Researcher: The target is a hydrogenase maturation protease from Actinomycetota.

Target sequence: MPGPSAPASAEARRLCVLGMGNILYHDEGVGVYAAHYLRAAFRFTPEIEIVDGAALGFGLMSYFTSDRRLVVLDALLTTAPPGTVYRLPEEQLLDLDPTMRPTAHEVEPIELLKLTTLVGQAPGMVLLGIVPADVTQLRLGLSTEIAQAFPHLVEAAIAELRGGGVAVDAVRQIGLEDVIEDMVMRTW

Starting minibinder: MRRPETIEEFMDEVVRRIISDPDYGASRPEDISDEDVKDFARRELGDDPERILRLFRRWKRRRR

Modelled complex:
Amino acid sequence: MPGPSAPASAEARRLCVLGMGNILYHDEGVGVYAAHYLRAAFRFTPEIEIVDGAALGFGLMSYFTSDRRLVVLDALLTTAPPGTVYRLPEEQLLDLDPTMRPTAHEVEPIELLKLTTLVGQAPGMVLLGIVPADVTQLRLGLSTEIAQAFPHLVEAAIAELRGGGVAVDAVRQIGLEDVIEDMVMRTW
Amino acid sequence: MRRPETIEEFMDEVVRRIISDPDYGASRPEDISDEDVKDFARRELGDDPERILRLFRRWKRRRR
């Protein structure tokens, strides 16, 4: 009578961290920097995908599948002070408070969530949003306020991954500036 | 009015702004000095002048 047990990852789904933003516009890049920081500073067991959504363009759509859970990292425009970190699960994203607006992206994760929900193929999703200080300047790096709050965004992401059954171990001592420098110099 | 999406496009825009500003006296990319770039980064971008200079040097190499 004993069959094979369900995979241990049935409730964990295939976890994916998705960093959204544009690093050329100051704090609008914060989600992308957070994704790269996670990739560089930690080891994940089991392995997960950590994805730079700005680099994918339309390829982002392939991550919106029902066998995945997406942890989306992004700037989120609200009335709260810069540096405030929000956790928005999919039920809130599907009925988003009109005072909350993600920064503009060519391909919008929240719109993809809505579309895939309509056809019954939606991933699990949580958006971890940080209120930016500036998204209008053509400038690399993060404002002082967002650089100081950056660890809170990273810790929120780690908590989501651990809650999904992923062991997260620090393997490198790196700073945010190391990530910024590596990304700027490596992407070119 | 397209926003830059790559580091190359970012540097294209930086160079364009320097050439367009009569205070720098550069009319072509070849006329831009290292000090022009560092000054522009500091004063107009509020950005790390050494990082922008390194990007400018890469920008020049890619155009040869």

Modeller: All the structures and binding outcomes here are computed predictions, with no measurements behind them.

Researcher: Does R3F+E5P in the binder cost us anything in binding to the target?

Modeller: Yes, predicted binding weakens. In the binder's opening loop, Arg3 rests against target Tyr25 and forms a salt bridge with target Glu28, while Phe3 finds no lasting partner. Pro5 removes a negative charge near target Glu106, but the pose shifts and binder Pro4 loses its packing. We keep the starting design.

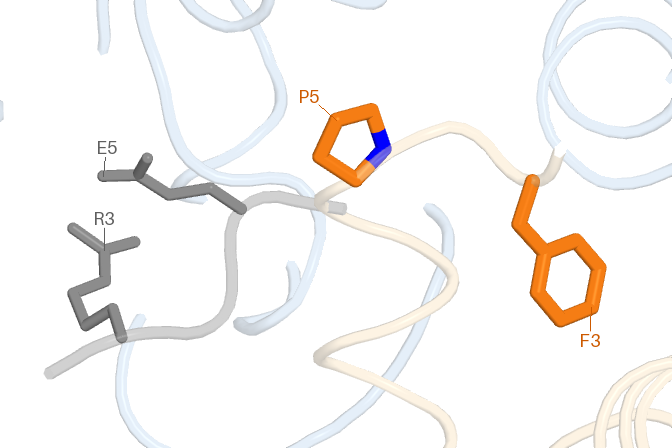
R3F+E5P, with the old binder laid onto the new pose, old side chains gray and new ones orange; target residues, otherwise blue, are too distant to draw. Only one of the repeated predictions is pictured each time, with dashes for its possible hydrogen bonds; the text follows the consensus of the predictions, so the two can differ.

Researcher: True or false: I7M+L45M+D47N would cost the binder some of its binding.

Modeller: False; it gains predicted binding and becomes the current lead. In helix 1, Met7 keeps isoleucine's contacts with target Val184 and Trp188 and also reaches Leu24. Binder position 45, in helix 2, still only grazes the target, and loop residue Asn47 keeps the hydrogen bond to target Leu140's backbone. Methionine's reach may help, but the three effects aren't separated.

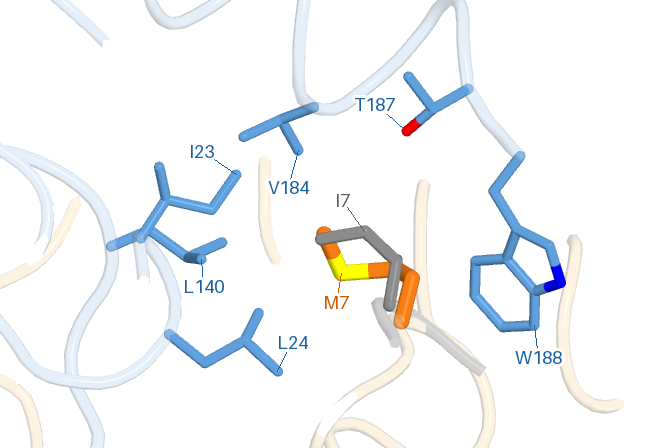
I7M with target Ile23, Leu24, Leu140, Val184 and Trp188.

Researcher: Is R3Y+F10Q a neutral change as far as binding goes?

Modeller: No, it's predicted to be severely detrimental, so we drop it. No reliable pose emerges to show new contacts. In the current lead, Arg3 pairs with target Glu28, and Phe10 in helix 1 sits among target Leu24, Leu138 and Leu140. Polar glutamine probably suits those leucines poorly, though losing the arginine may also matter.

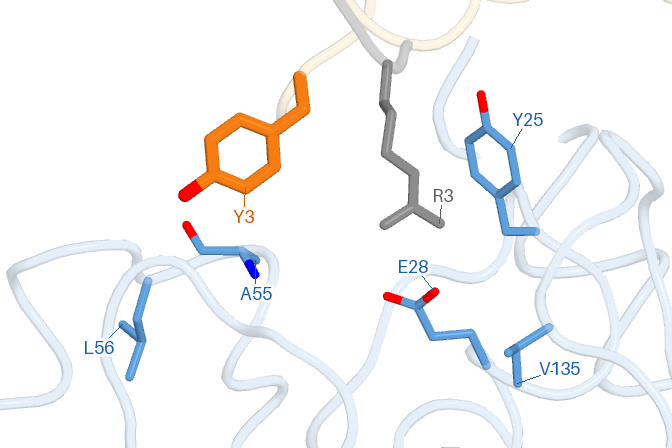
R3Y laid onto the earlier pose, with target Tyr25, Glu28, Ala55, Leu56 and Val135.

Researcher: Does W59I+R62E cost us any binding?

Modeller: Yes, modelled binding falls, and the current lead stays. Trp59 and Arg62, in binder helix 3, both lie against target Trp188, and neither replacement holds a contact. Binder Met11 loses touch with that ring too. The shorter side chains probably cover the broad indole less well.

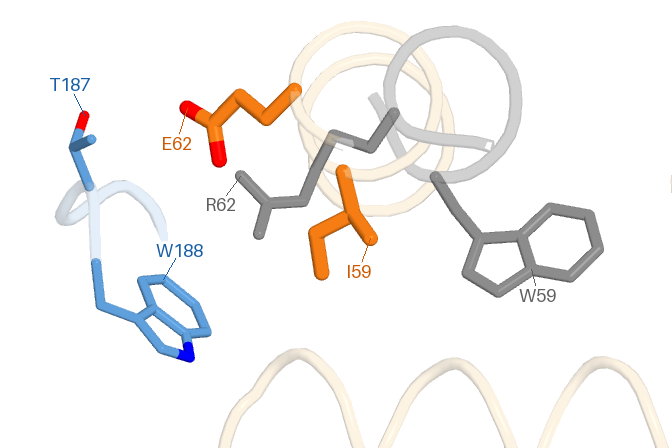
W59I+R62E with target Thr187 and Trp188.

Researcher: True or false: E8D would cost some binding.

Modeller: False; predicted binding is about the same, and we keep Glu8. In helix 1, Asp8 still touches target Trp188 and adds a hydrogen bond to it, while binder Met7 loses target Leu24 and Val184. The gain and losses may cancel.

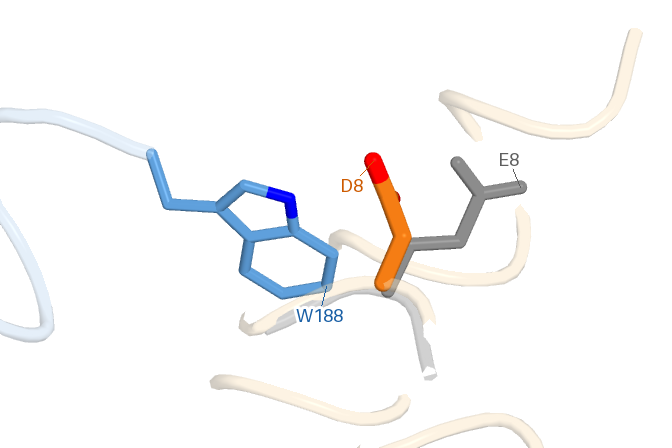
E8D with target Trp188.

Researcher: Is W59M neutral for binding?

Modeller: Yes, neutral in the prediction, so Trp59 stays. Methionine keeps the contact with target Trp188 that isoleucine loses in the W59I+R62E round. This suggests that a long, flexible hydrophobic side chain can stand in for the aromatic ring.

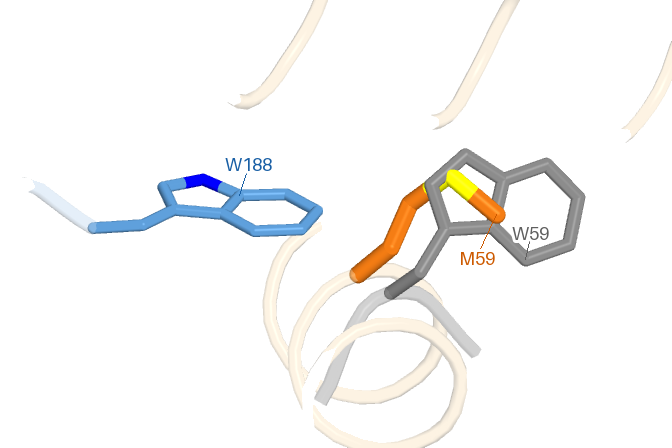
W59M with target Trp188.

Researcher: Does E8L+F10L+V14L cost us anything?

Modeller: Yes, predicted binding drops sharply, and we discard these helix 1 mutations. Leu8 only brushes target Trp188, Leu10 keeps target Leu24 and Leu138 but misses Leu140, and Leu14 loses valine's faint contact with target Leu138. Binder Glu13 and Arg17 also leave that leucine. The helix seems to fit less closely, though no single mutation can be blamed.

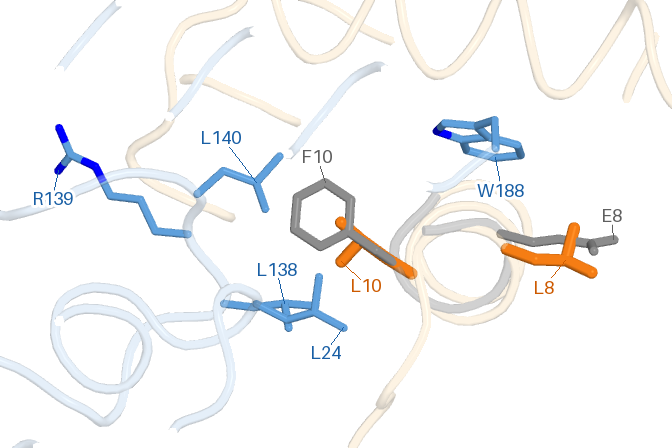
E8L+F10L with target Leu24, Leu138, Arg139, Leu140 and Trp188.

Researcher: True or false: R51L would cost the binder some of its binding.

Modeller: False; computed binding improves, and Leu51 joins the current lead. Arg51, in helix 3, forms salt bridges with target Glu177 and Glu181 and touches Val184. Leucine gives up the bridges and settles against target Val184 and Met185. Hydrophobic packing on this target helix appears to be worth more here than charge pairing, perhaps because water competes for charged groups.

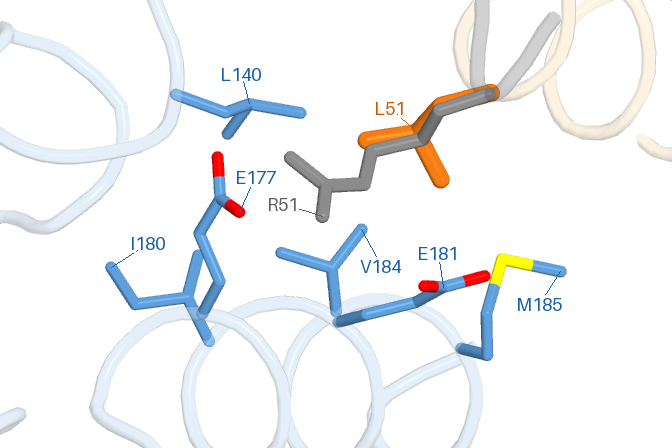
R51L with target Glu177, Glu181, Val184 and Met185.

Researcher: Is P4V+D21N a neutral change?

Modeller: No, it's predicted to be beneficial, and both mutations carry forward. Loop residue Val4 keeps proline's backbone hydrogen bond to target Asn22 and its packing against Tyr25. It adds a backbone bond to target Tyr25, plausibly through the amide hydrogen that proline lacks, and a contact with target Leu138. Binder Glu5 also leaves the like-charged target Glu106. Loop position 21 has no stable contact either way, so Val4 is the likelier cause, though it isn't tried alone.

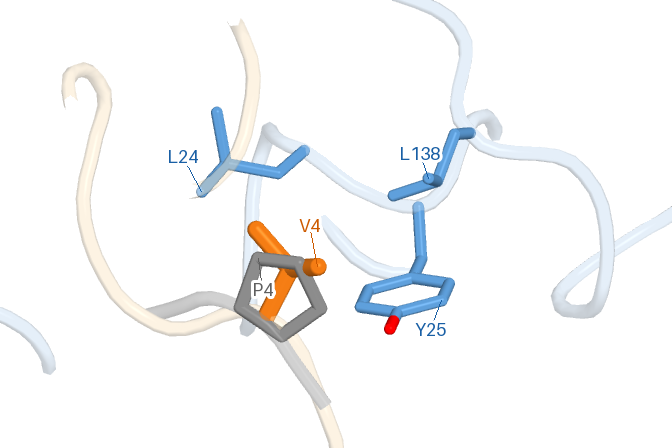
P4V with target Leu24, Tyr25 and Leu138.

Researcher: Does D31E cost us any binding?

Modeller: No cost; predicted binding holds. The charge is unchanged, and neither side chain in this binder loop engages the target consistently. We keep Asp31.

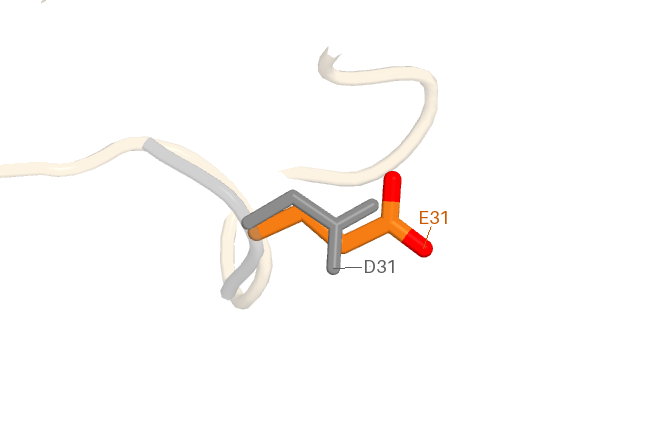
D31E, with no target residue near enough to draw.

Researcher: True or false: R64A would cost some binding.

Modeller: False; modelled binding is retained. Neither arginine nor alanine at the binder's C-terminus has a regular partner on the target. The current lead is unchanged.

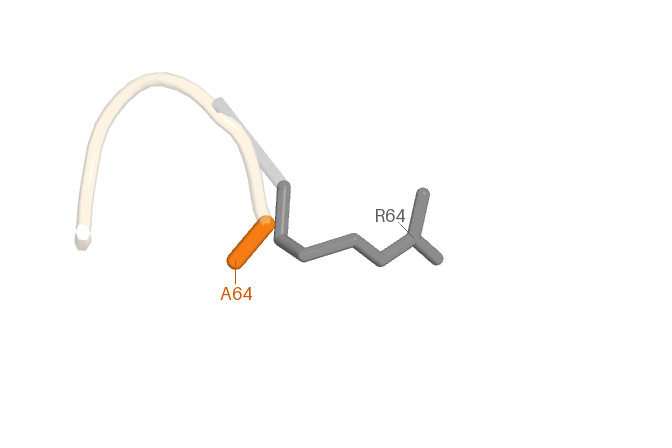
R64A, with no target residue within drawing distance.

Researcher: Is M11I neutral as far as binding goes?

Modeller: Yes, it's predicted to be neutral, and Met11 stays. Both side chains meet target Trp188 from helix 1, so either hydrophobic shape seems adequate.

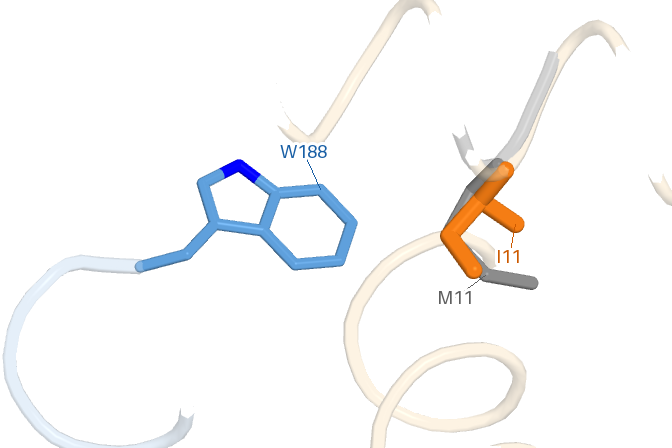
M11I with target Trp188.

Researcher: Does V4L+F10L+R17E cost us anything in binding?

Modeller: Yes, the predicted loss is large, and none of it carries forward. Leu4 keeps the backbone hydrogen bonds but no longer packs against target Tyr25. Glu17 loses arginine's light touch on target Leu138, and binder Glu13 leaves that residue too. Leu10 still reaches the same target leucines as phenylalanine, so the contacts only partly explain the size of the drop.

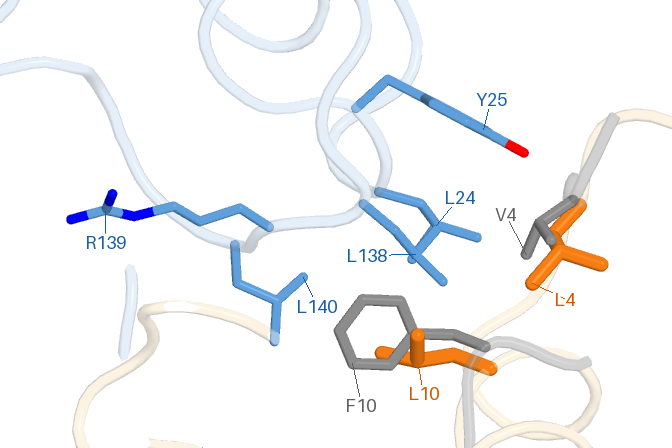
V4L+F10L with target Leu24, Tyr25, Leu138, Arg139 and Leu140.

Researcher: True or false: N47S would cost the binder some binding.

Modeller: True, predicted binding weakens, so we keep Asn47. It nestles against target Arg139 and Leu140 and hydrogen-bonds to the latter's backbone. Serine only skims both and loses the bond, probably because it is too short.

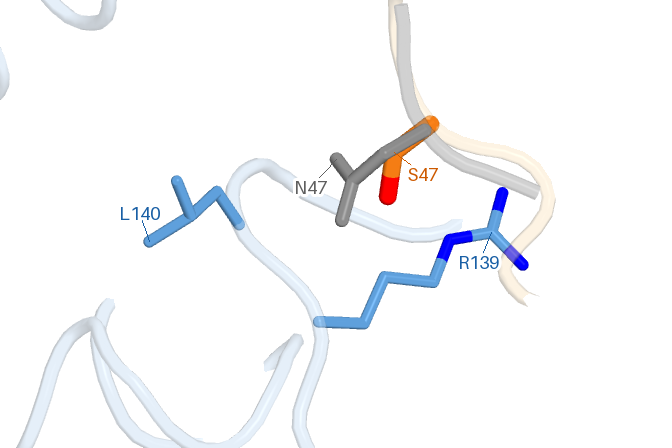
N47S with target Arg139 and Leu140.

Researcher: Is M7I+M45L+N47D a neutral change?

Modeller: No, restoring these starting residues is predicted to be detrimental, and the current lead stands. Ile7 trades target Leu24 for Val184. Asp47 keeps its bond to target Leu140 but loses the packing against Arg139, while binder Leu45 gains a backbone bond to that arginine. This agrees with the round that introduces the trio, again without isolating any member.

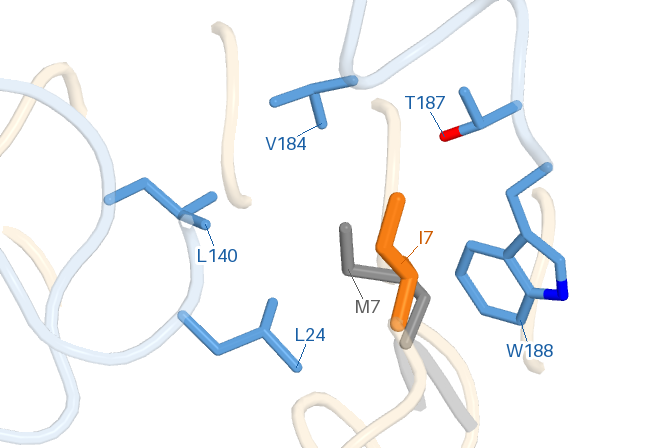
M7I with target Leu24, Leu140, Val184 and Trp188.

Researcher: Does R17E alone cost us anything?

Modeller: Yes, computed binding falls, so Arg17 stays. The drop is smaller than with V4L+F10L+R17E, suggesting that the leucines add to that loss. Glu17 gives up a marginal contact with target Leu138, and binder Asn47 stops packing against target Arg139, though binder Phe10 picks it up. These small shifts don't clearly explain the outcome.

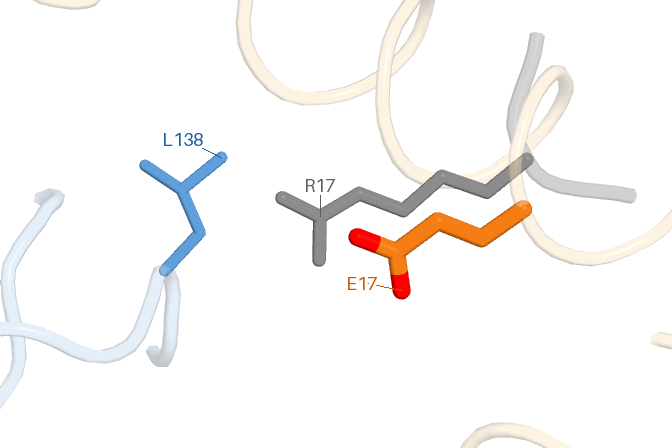
R17E with target Leu138.

Researcher: Which design comes out best overall?

Modeller: The one carrying P4V+I7M+D21N+L45M+D47N+R51L. It has a confidently modelled interface and is predicted to bind far better than the start.

Final sequence: MRRVETMEEFMDEVVRRIISNPDYGASRPEDISDEDVKDFARREMGNDPELILRLFRRWKRRRR

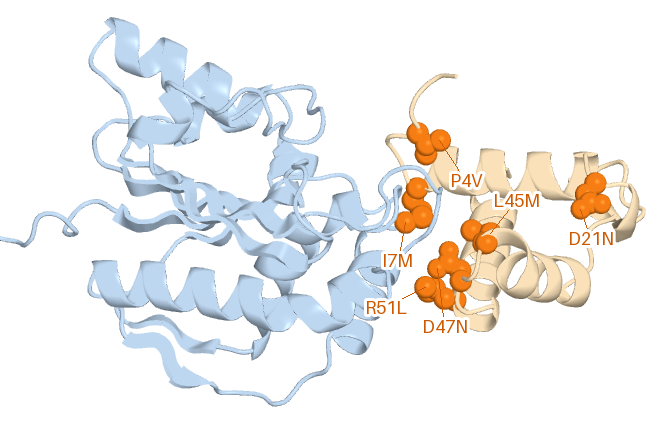
The whole final complex, target pale blue and binder pale orange, with side chains that differ from the start as orange spheres.

Researcher: What does this target want from a binder?

Modeller: The predictions favor well-fitted hydrophobic packing, backed by hydrogen bonds to the target's loops. Binder Phe10 covers target Leu24, Leu138 and Leu140, and Met7 spans target Leu24 and Trp188. At binder position 4, valine appears to suit target Tyr25 and Leu138 while its backbone bonds to Asn22 and Tyr25. Position 47 favors a polar side chain long enough to reach target Leu140's backbone, such as asparagine.

Along the target's Val184 and Met185, the predictions prefer leucine to arginine at binder position 51, beside Leu55. Target Trp188 is surrounded by binder Met11, Leu55, Arg58, Trp59 and Arg62, with isoleucine tolerated at 11 and methionine at 59. Binder Arg3 and Arg54 keep salt bridges to target Glu28 and Glu181, respectively.

The predictions disfavor serine at binder position 47, glutamate at 17, and shortening 59 and 62 together. They also caution against replacing Arg3 or Phe10, although neither is mutated alone: every round that changes Arg3 fares worse, and every round that changes Phe10 fares far worse.